# Reviewing a minibinder against a Cyclobacterium VapC toxin

The starting design was a 91-residue helical minibinder that sat against a VapC family toxin from a type II toxin-antitoxin system of Cyclobacterium. Its first two helices made most of the contacts, with a smaller contribution from the fourth.

Target sequence: MKYLIDTHILLWYMVGDNRITQDTQTKIENIDNTVFLSNASLWEIAIKLNIGKLKLKGSLTDLEEYLNQKGFIILEFNFEDLETLQTLPFHHQDPFDRMIVSQAKSKSLEIITNDIQVLKYFG

Starting design: NVLDKSVMWFQLKLAIKVDMKAILANGQHELISDYLDNVFDAFPAEGPDEEKEKKEYKKLLDEFKKSGGSDKDLEKLLKFFEDLFFKNMNQ

Predicted structure:
């Protein structure tokens, strides 16, 4: 299975937050699954670090090494994703979430999220 | 640096342009403020400049809406967001 996790799912997984369900943890940790992360999520994290709303041990370079060691695949937002974005209805008006949704749709990935507004894009 | 900030701003700017053009083309002008408020809120101004930046944003948003979503006024908003985006690079 190919999954795309949102920013909150990543952050909760990294610290072992119990808001991660057993089902979600199994999906992330099963070696037969491929788990993707948007570069929009990395940017959202960088902004939150700059404004003091998020604390991480180590640098953004340490985060990149962590993601690589855990086997997460980072997706760069590209022109195919922009083409998909222009077709999306406006279920909500968050640009980062809309970038992530467009990547999931253009690459046929199953999104893992707890945000009901994001889930509206998938039916 | 894990992220190339210039590349990410370029990608975010293109996404904002695509979404704003769609909102205008669909006649969904009621969504303009909510969408752009979410962009502005991604770059919160803290400290002594906070009130000044909020006032400038509101001024630029009002001008964009009054123009019916003109390209000229969108570019002014995008320049304002660009300046906020890169201000955080120098901290």
């Amino acid at each position: 299975m190919k999954y795309l996790i949102d920013t909150h799912i990543l952050l909760w997984y990294m610290v072992g937050d119990n808001r991660i369900t057993q089902d979600t943890q199994t999906k992330i940790e099963n070696i037969d699954n491929t788990v993707f992360l948007s570069n929009a999520s990395l940017w959202e994290i960088a902004i939150k670090l700059n404004i003091g709303k998020l604390k991480l041990k180590g640098s953004l370079t340490d985060l990149e090494e962590y993601l690589n060691q855990k086997g997460f695949i980072i997706l760069e937002f590209n022109f195919e994703d922009l083409e998909t974005l222009q077709t999306l209805p406006f279920h909500h008006q968050d640009p980062f979430d809309r970038m992530i949704v467009s990547q999931a749709k253009s690459k046929s990935l199953e999104i893992i999220t707890n945000d009901i507004q994001v889930l509206k894009y998938f039916g | 640096n894990v992220l190339d900030k210039s590349v990410m701003w370029f990608q975010l700017k293109l996404a904002i342009k695509v979404d704003m053009k769609a909102i205008l083309a669909n006649g969904q002008h009621e969504l303009i403020s909510d969408y752009l408020d979410n962009v502005f809120d991604a770059f919160p101004a803290e400290g002594p400049d906070e009130e000044k930046e909020k006032k400038e944003y509101k001024k630029l948003l009002d001008e964009f809406k009054k123009s019916g979503g003109s390209d000229k006024d969108l570019e002014k908003l995008l320049k304002f967001f660009e300046d906020l985006f890169f201000k955080n690079m120098n901290q």

Binder helix 1 lay along a largely hydrophobic surface that included the target's W43, F77, L82, L85, F96 and M99, and the binder's D19 formed a salt bridge with the target's R98. Helix 2 covered the target's F90, Q93 and P95, then reached toward I47. All structures and binding outcomes described here were computed, not measured.

## Round 1: A15→V

The binder's A15, in helix 1, rested against the target's M99. A15→V was predicted to be a wash, and alanine stayed. Valine also reached the target's F77 and L85, but the binder's L14 lost contact with the target's L82, which may have offset the extra packing.

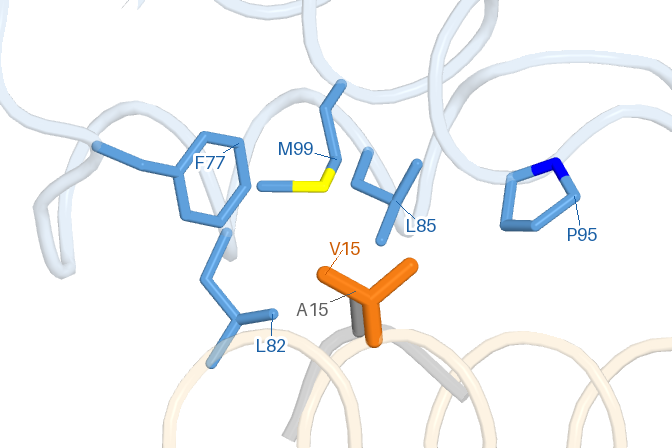
A15→V with the target's F77, L82, L85, P95 and M99, showing the old side chain in gray, the new one in orange and target residues in blue. The close-ups each come from a single predicted structure, whose polar contacts are dashed; the text goes by what most predictions agree on, which may be fewer bonds.

## Round 2: Q11→W

The binder's Q11, in helix 1, hydrogen-bonded to the target's N39 and to the backbone of F77, against which it also packed. Under Q11→W, predicted binding was better, and this became the best design so far.

Tryptophan gave up both hydrogen bonds and nestled against the target's W43, F77, N78 and F79. Binder L3 gained contact with target L60, and binder F10 with target F79, while binder L31 and A42 lost their contacts with target Q93 and F96, respectively. A broad ring probably suited this aromatic patch because it could bury more nonpolar surface than glutamine.

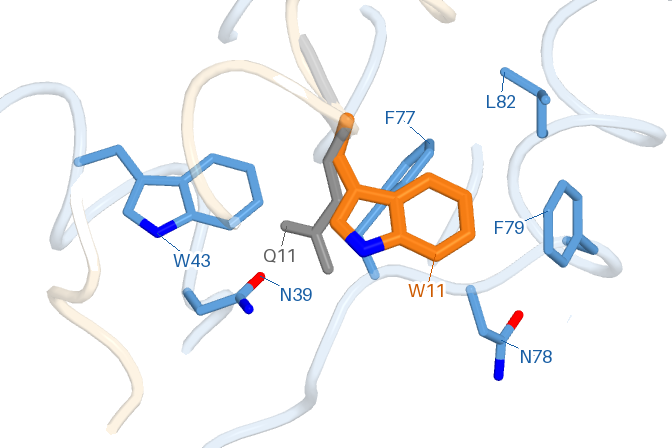
Q11→W with the target's N39, W43, F77, N78, F79 and L82.

## Round 3: L14→Q

The binder's L14, in helix 1, leaned on the target's L82. With L14→Q in place, the binder was expected to bind about as well, and leucine was retained. Glutamine kept the contact, perhaps through the nonpolar part of its side chain.

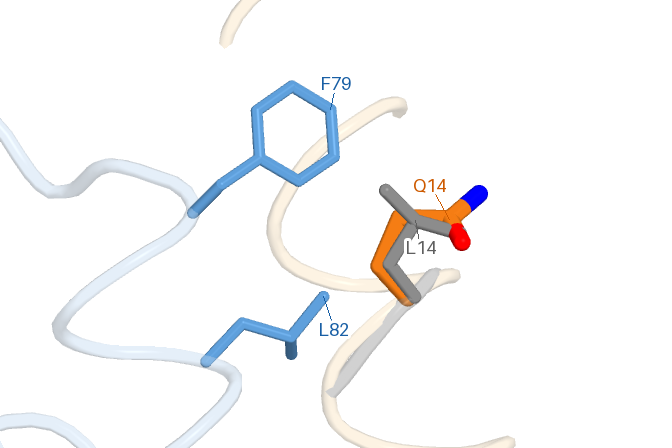
L14→Q with the target's F79 and L82.

## Round 4: Q28→E

The binder's Q28, in a loop, only grazed the target's F90. Q28→E made no real difference in the prediction and was set aside. Glutamate stayed just as peripheral, so its charge probably had little to interact with.

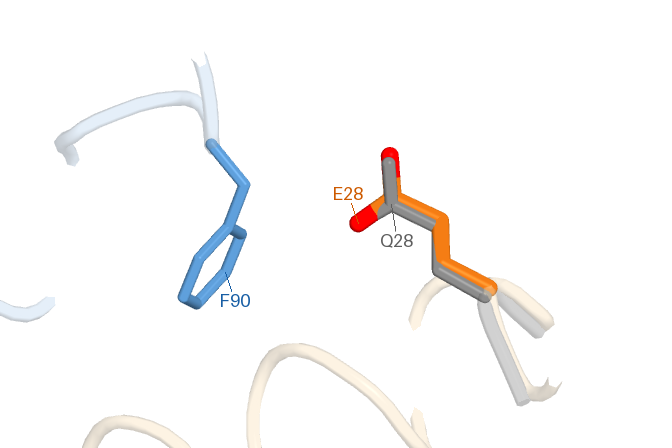
Q28→E with the target's F90.

## Round 5: F85→E

In the best design so far, the binder's F85, in helix 4, lay against the target's I47. Under F85→E, modelled binding was worse, so phenylalanine stayed.

Glutamate found no stable partner on the target. The binder's N88 and M89 also lost their contacts with the target's I51 and I47, respectively, although binder A42 regained target F96. Replacing a hydrophobic ring with a charge likely loosened helix 4 from this nonpolar patch.

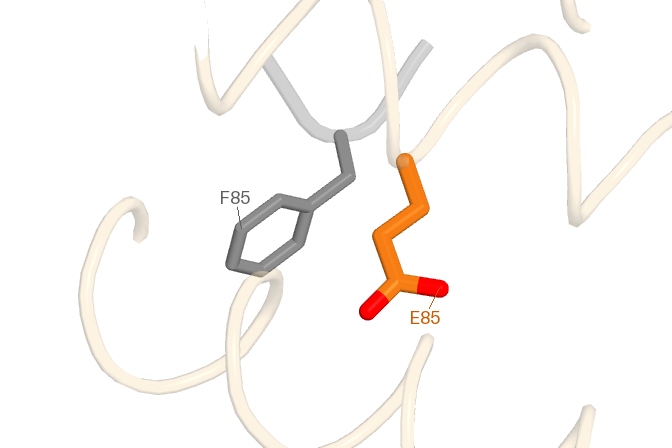
F85→E, with the old binder laid onto the new pose and no target residue close enough to be drawn.

## Round 6: P44→V

The binder's P44, in the loop after helix 2, touched the target's I51. With P44→V in place, the binder was predicted to bind better, and it became the best design so far, now carrying Q11→W + P44→V.

Valine itself only brushed the target's I51 and K53. Elsewhere, binder M8 gained target I47 and binder L12 gained target W43 and M99, while binder N38 stopped packing against target Q93. The local contacts did not explain the gain. Removing proline's backbone constraint may have let the helices settle differently.

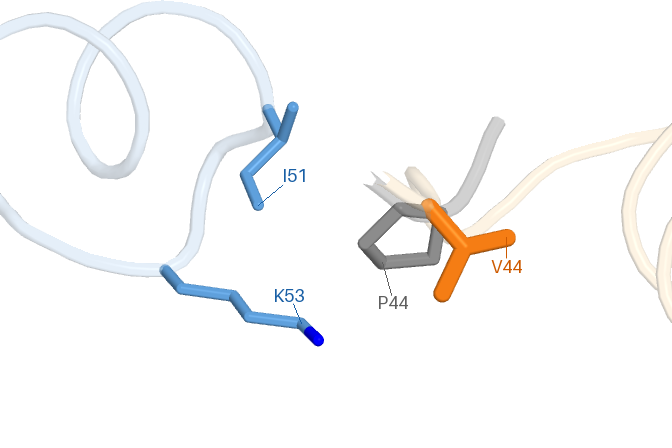
P44→V with the target's I51 and K53.

## Round 7: D34→S

The binder's D34, in helix 2, sat against the target's Q93. D34→S was computed to be neutral and was not kept. The shorter serine scarcely reached Q93, suggesting that this contact contributed little.

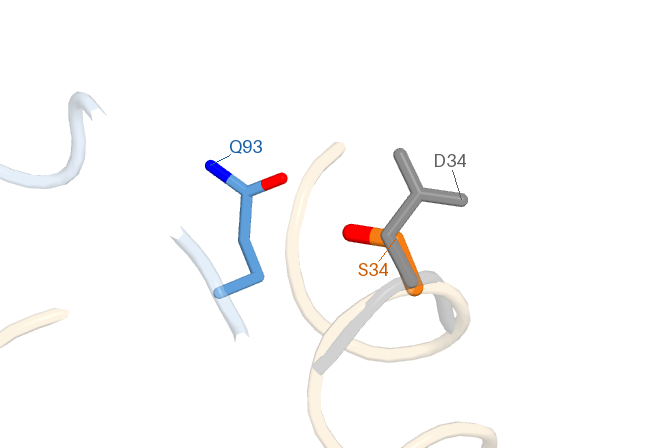
D34→S with the target's Q93.

## Round 8: V2→L

The binder's V2, in the N-terminal loop, touched the target's N39 and made a backbone hydrogen bond to the target's W43. Under V2→L, predicted binding was unaffected, and valine remained. Leucine kept the bond and traded N39 for the target's L42 and I74, apparently an even exchange.

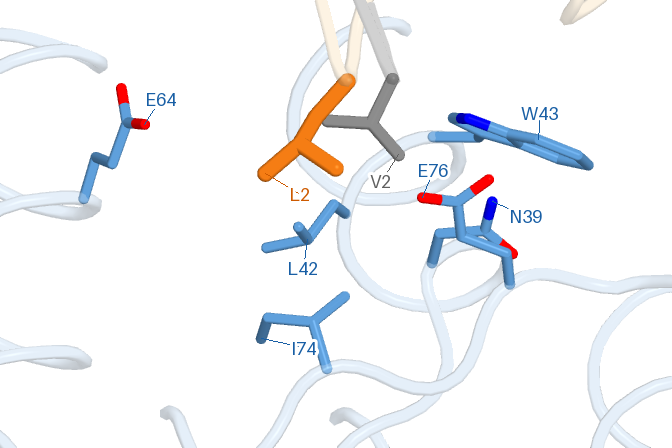
V2→L with the target's N39, L42, W43, E64, I74 and E76.

## Round 9: F43→L

The binder's F43, in helix 2, pressed against the target's I47. With F43→L in place, the binder was expected to perform much the same, so the mutation was dropped. Leucine still covered I47, suggesting that an aromatic ring was unnecessary here. Binder L12 lost target W43 and M99 at no evident cost.

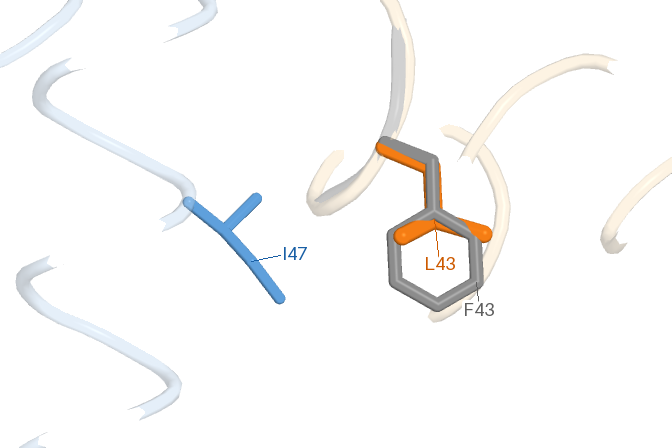
F43→L with the target's I47.

## Round 10: L12→M

The binder's L12, in helix 1, contacted the target's W43, F96 and M99. L12→M was a wash in the model, and leucine stayed. Methionine held W43 and F96 and exchanged M99 for the target's I47. Either hydrophobic side chain seemed able to fill the space.

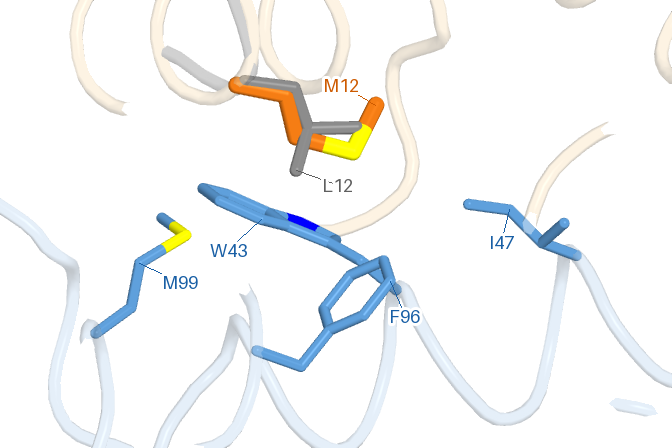
L12→M with the target's W43, I47, F96 and M99.

## Round 11: L14→M

The binder's L14 still rested on the target's L82. Under L14→M, computed binding held level, and the best design so far stood. Like glutamine, methionine preserved that contact and added none, consistent with an undemanding site.

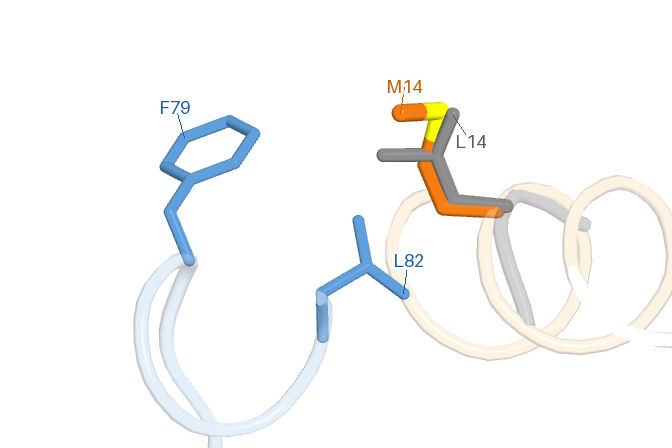
L14→M with the target's F79 and L82.

## Round 12: A15→V

The binder's A15, still against the target's M99, was mutated again, now on the Q11→W + P44→V background. With A15→V in place, predicted binding was again about the same, and alanine was kept. Valine added the target's F77 and L85, but this time binder L12 lost target M99. The extra bulk seemed to redistribute packing without improving it.

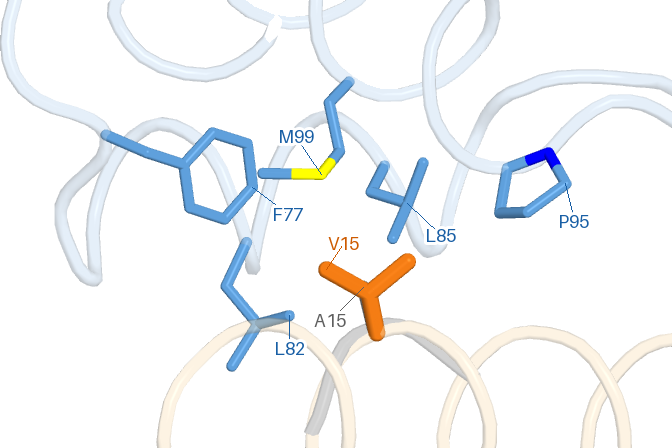
A15→V with the target's F77, L82, L85, P95 and M99.

## Round 13: L31→K

The binder's L31, in helix 2, lay against the target's F90. L31→K was predicted to change little and was not adopted. Lysine maintained the contact, probably using its hydrocarbon stem.

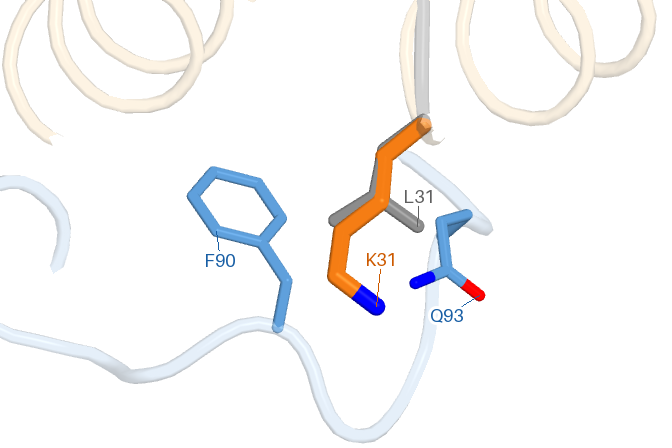
L31→K with the target's F90 and Q93.

## Round 14: Y35→F

The binder's Y35, in helix 2, covered the target's Q93 and P95. Under Y35→F, modelled binding was essentially unchanged, and tyrosine stayed. Phenylalanine kept both contacts, so the hydroxyl appeared dispensable. Nearby, binder N38 packed against target Q93 but lost its hydrogen bond to that residue's backbone and its contact with target D94.

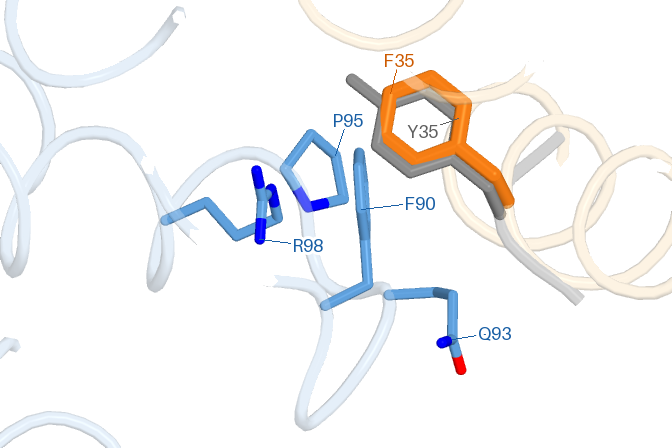
Y35→F with the target's F90, Q93, P95 and R98.

## Round 15: L14→I

The binder's L14, beside the target's L82, was next changed to its isomer. With L14→I in place, the binder was expected to bind comparably, and leucine remained. Isoleucine still met L82, while binder L12 lost target M99. Side-chain shape seemed to matter little at this position.

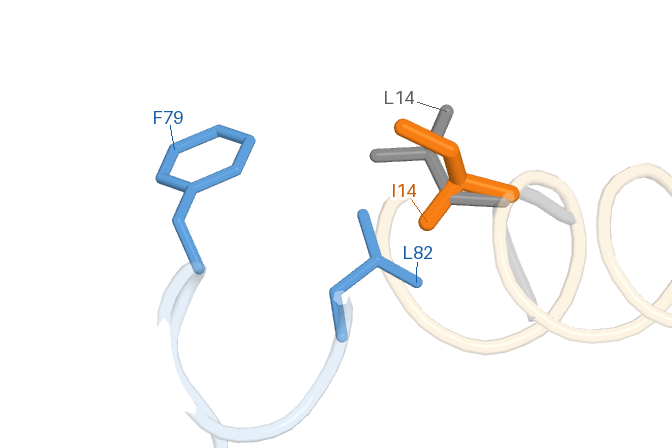
L14→I with the target's F79 and L82.

## Round 16: D41→M

The binder's D41, in helix 2, hydrogen-bonded through its backbone to the target's K53. D41→M came out even in the prediction and was left behind. Methionine kept the bond, as expected of an interaction that did not use the side chain.

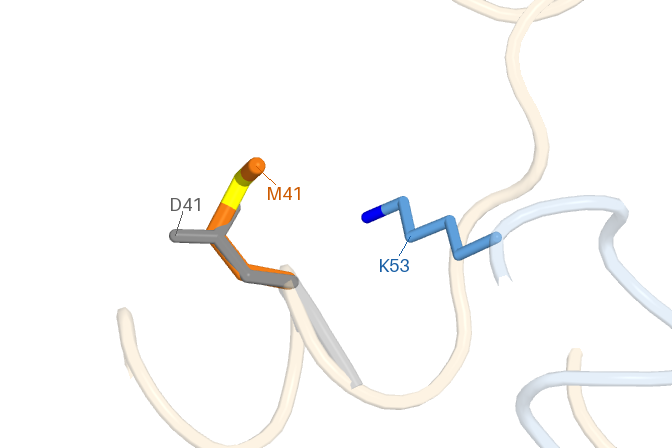
D41→M with the target's K53.

## Round 17: L31→V

The binder's L31 still touched the target's F90. Under L31→V, predicted binding was no better or worse, and leucine was retained. Valine lost F90 and only skimmed the target's Q93. Together with the lysine result, this suggested that position 31 carried little of the interface.

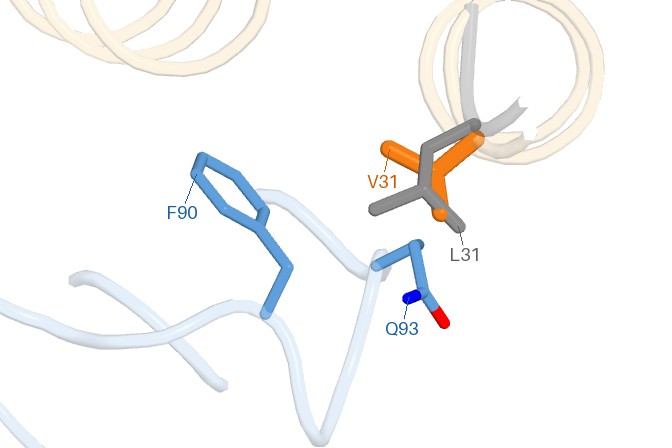
L31→V with the target's F90 and Q93.

## Round 18: V44→I

The binder's loop residue V44 made glancing contact with the target's I51 and K53. With V44→I in place, computed binding was similar, and valine stayed. Isoleucine touched both just as lightly, fitting the idea that the earlier gain came from replacing proline.

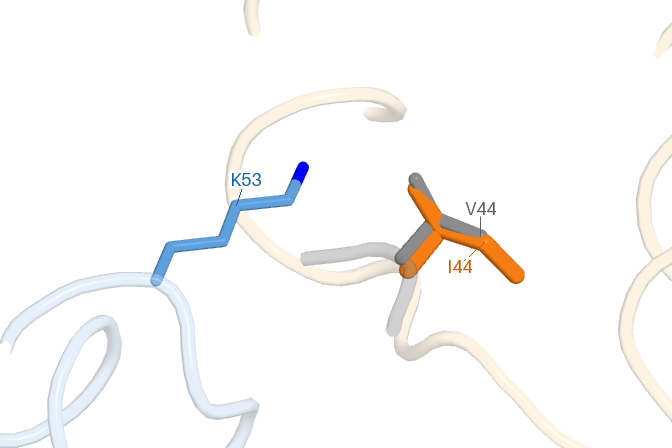
V44→I with the target's K53.

## Round 19: F10→L

The binder's F10, in helix 1, lay against the target's F79. F10→L was predicted to be a wash and was not carried forward. Leucine made no lasting target contact, so this aromatic pairing was probably secondary, with the binder's neighboring W11 also positioned to cover F79.

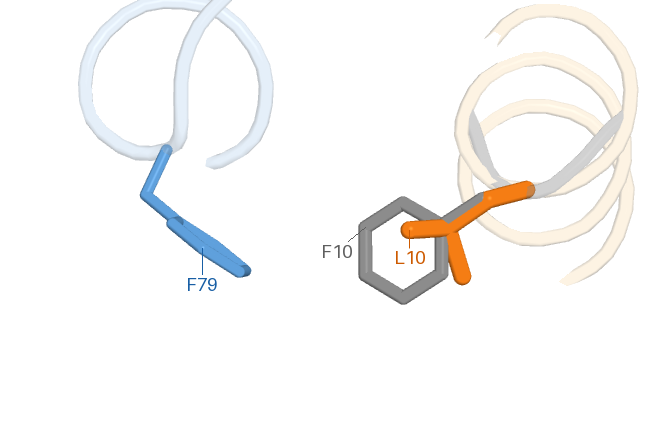
F10→L with the target's F79.

## The final design

The best design overall carried Q11→W + P44→V. It was predicted to bind far better than the starting design, and its interface was modelled with confidence.

Final design: NVLDKSVMWFWLKLAIKVDMKAILANGQHELISDYLDNVFDAFVAEGPDEEKEKKEYKKLLDEFKKSGGSDKDLEKLLKFFEDLFFKNMNQ

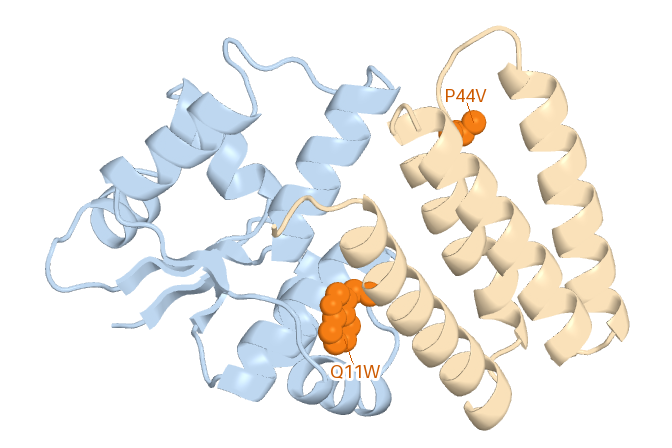
The whole final complex, with the target in pale blue, the binder in pale orange and the side chains that differ from the start as orange spheres.

## What this target wants from a binder

The predictions favored a large aromatic at binder position 11, against the target's W43, F77 and F79, even at the cost of hydrogen bonds. They favored phenylalanine over glutamate at binder position 85, beside the target's I47, and valine or isoleucine over proline at binder position 44.

The modelled interface also rested on hydrophobic binder residues: leucine or methionine at 12, alanine or valine at 15, an aromatic at 35, and phenylalanine or leucine at 43. The binder's M8, V18, A22, I23, V39 and M89 added packing, and its D19 paired with the target's R98, but none of these was varied, so their importance remained untested.

Binder positions 2, 10, 14, 28, 31, 34 and 41 tolerated the substitutions tried without predicted benefit. The predictions argued mainly against a negative charge at binder position 85, proline at 44, and assuming that extra contacts alone would strengthen binding.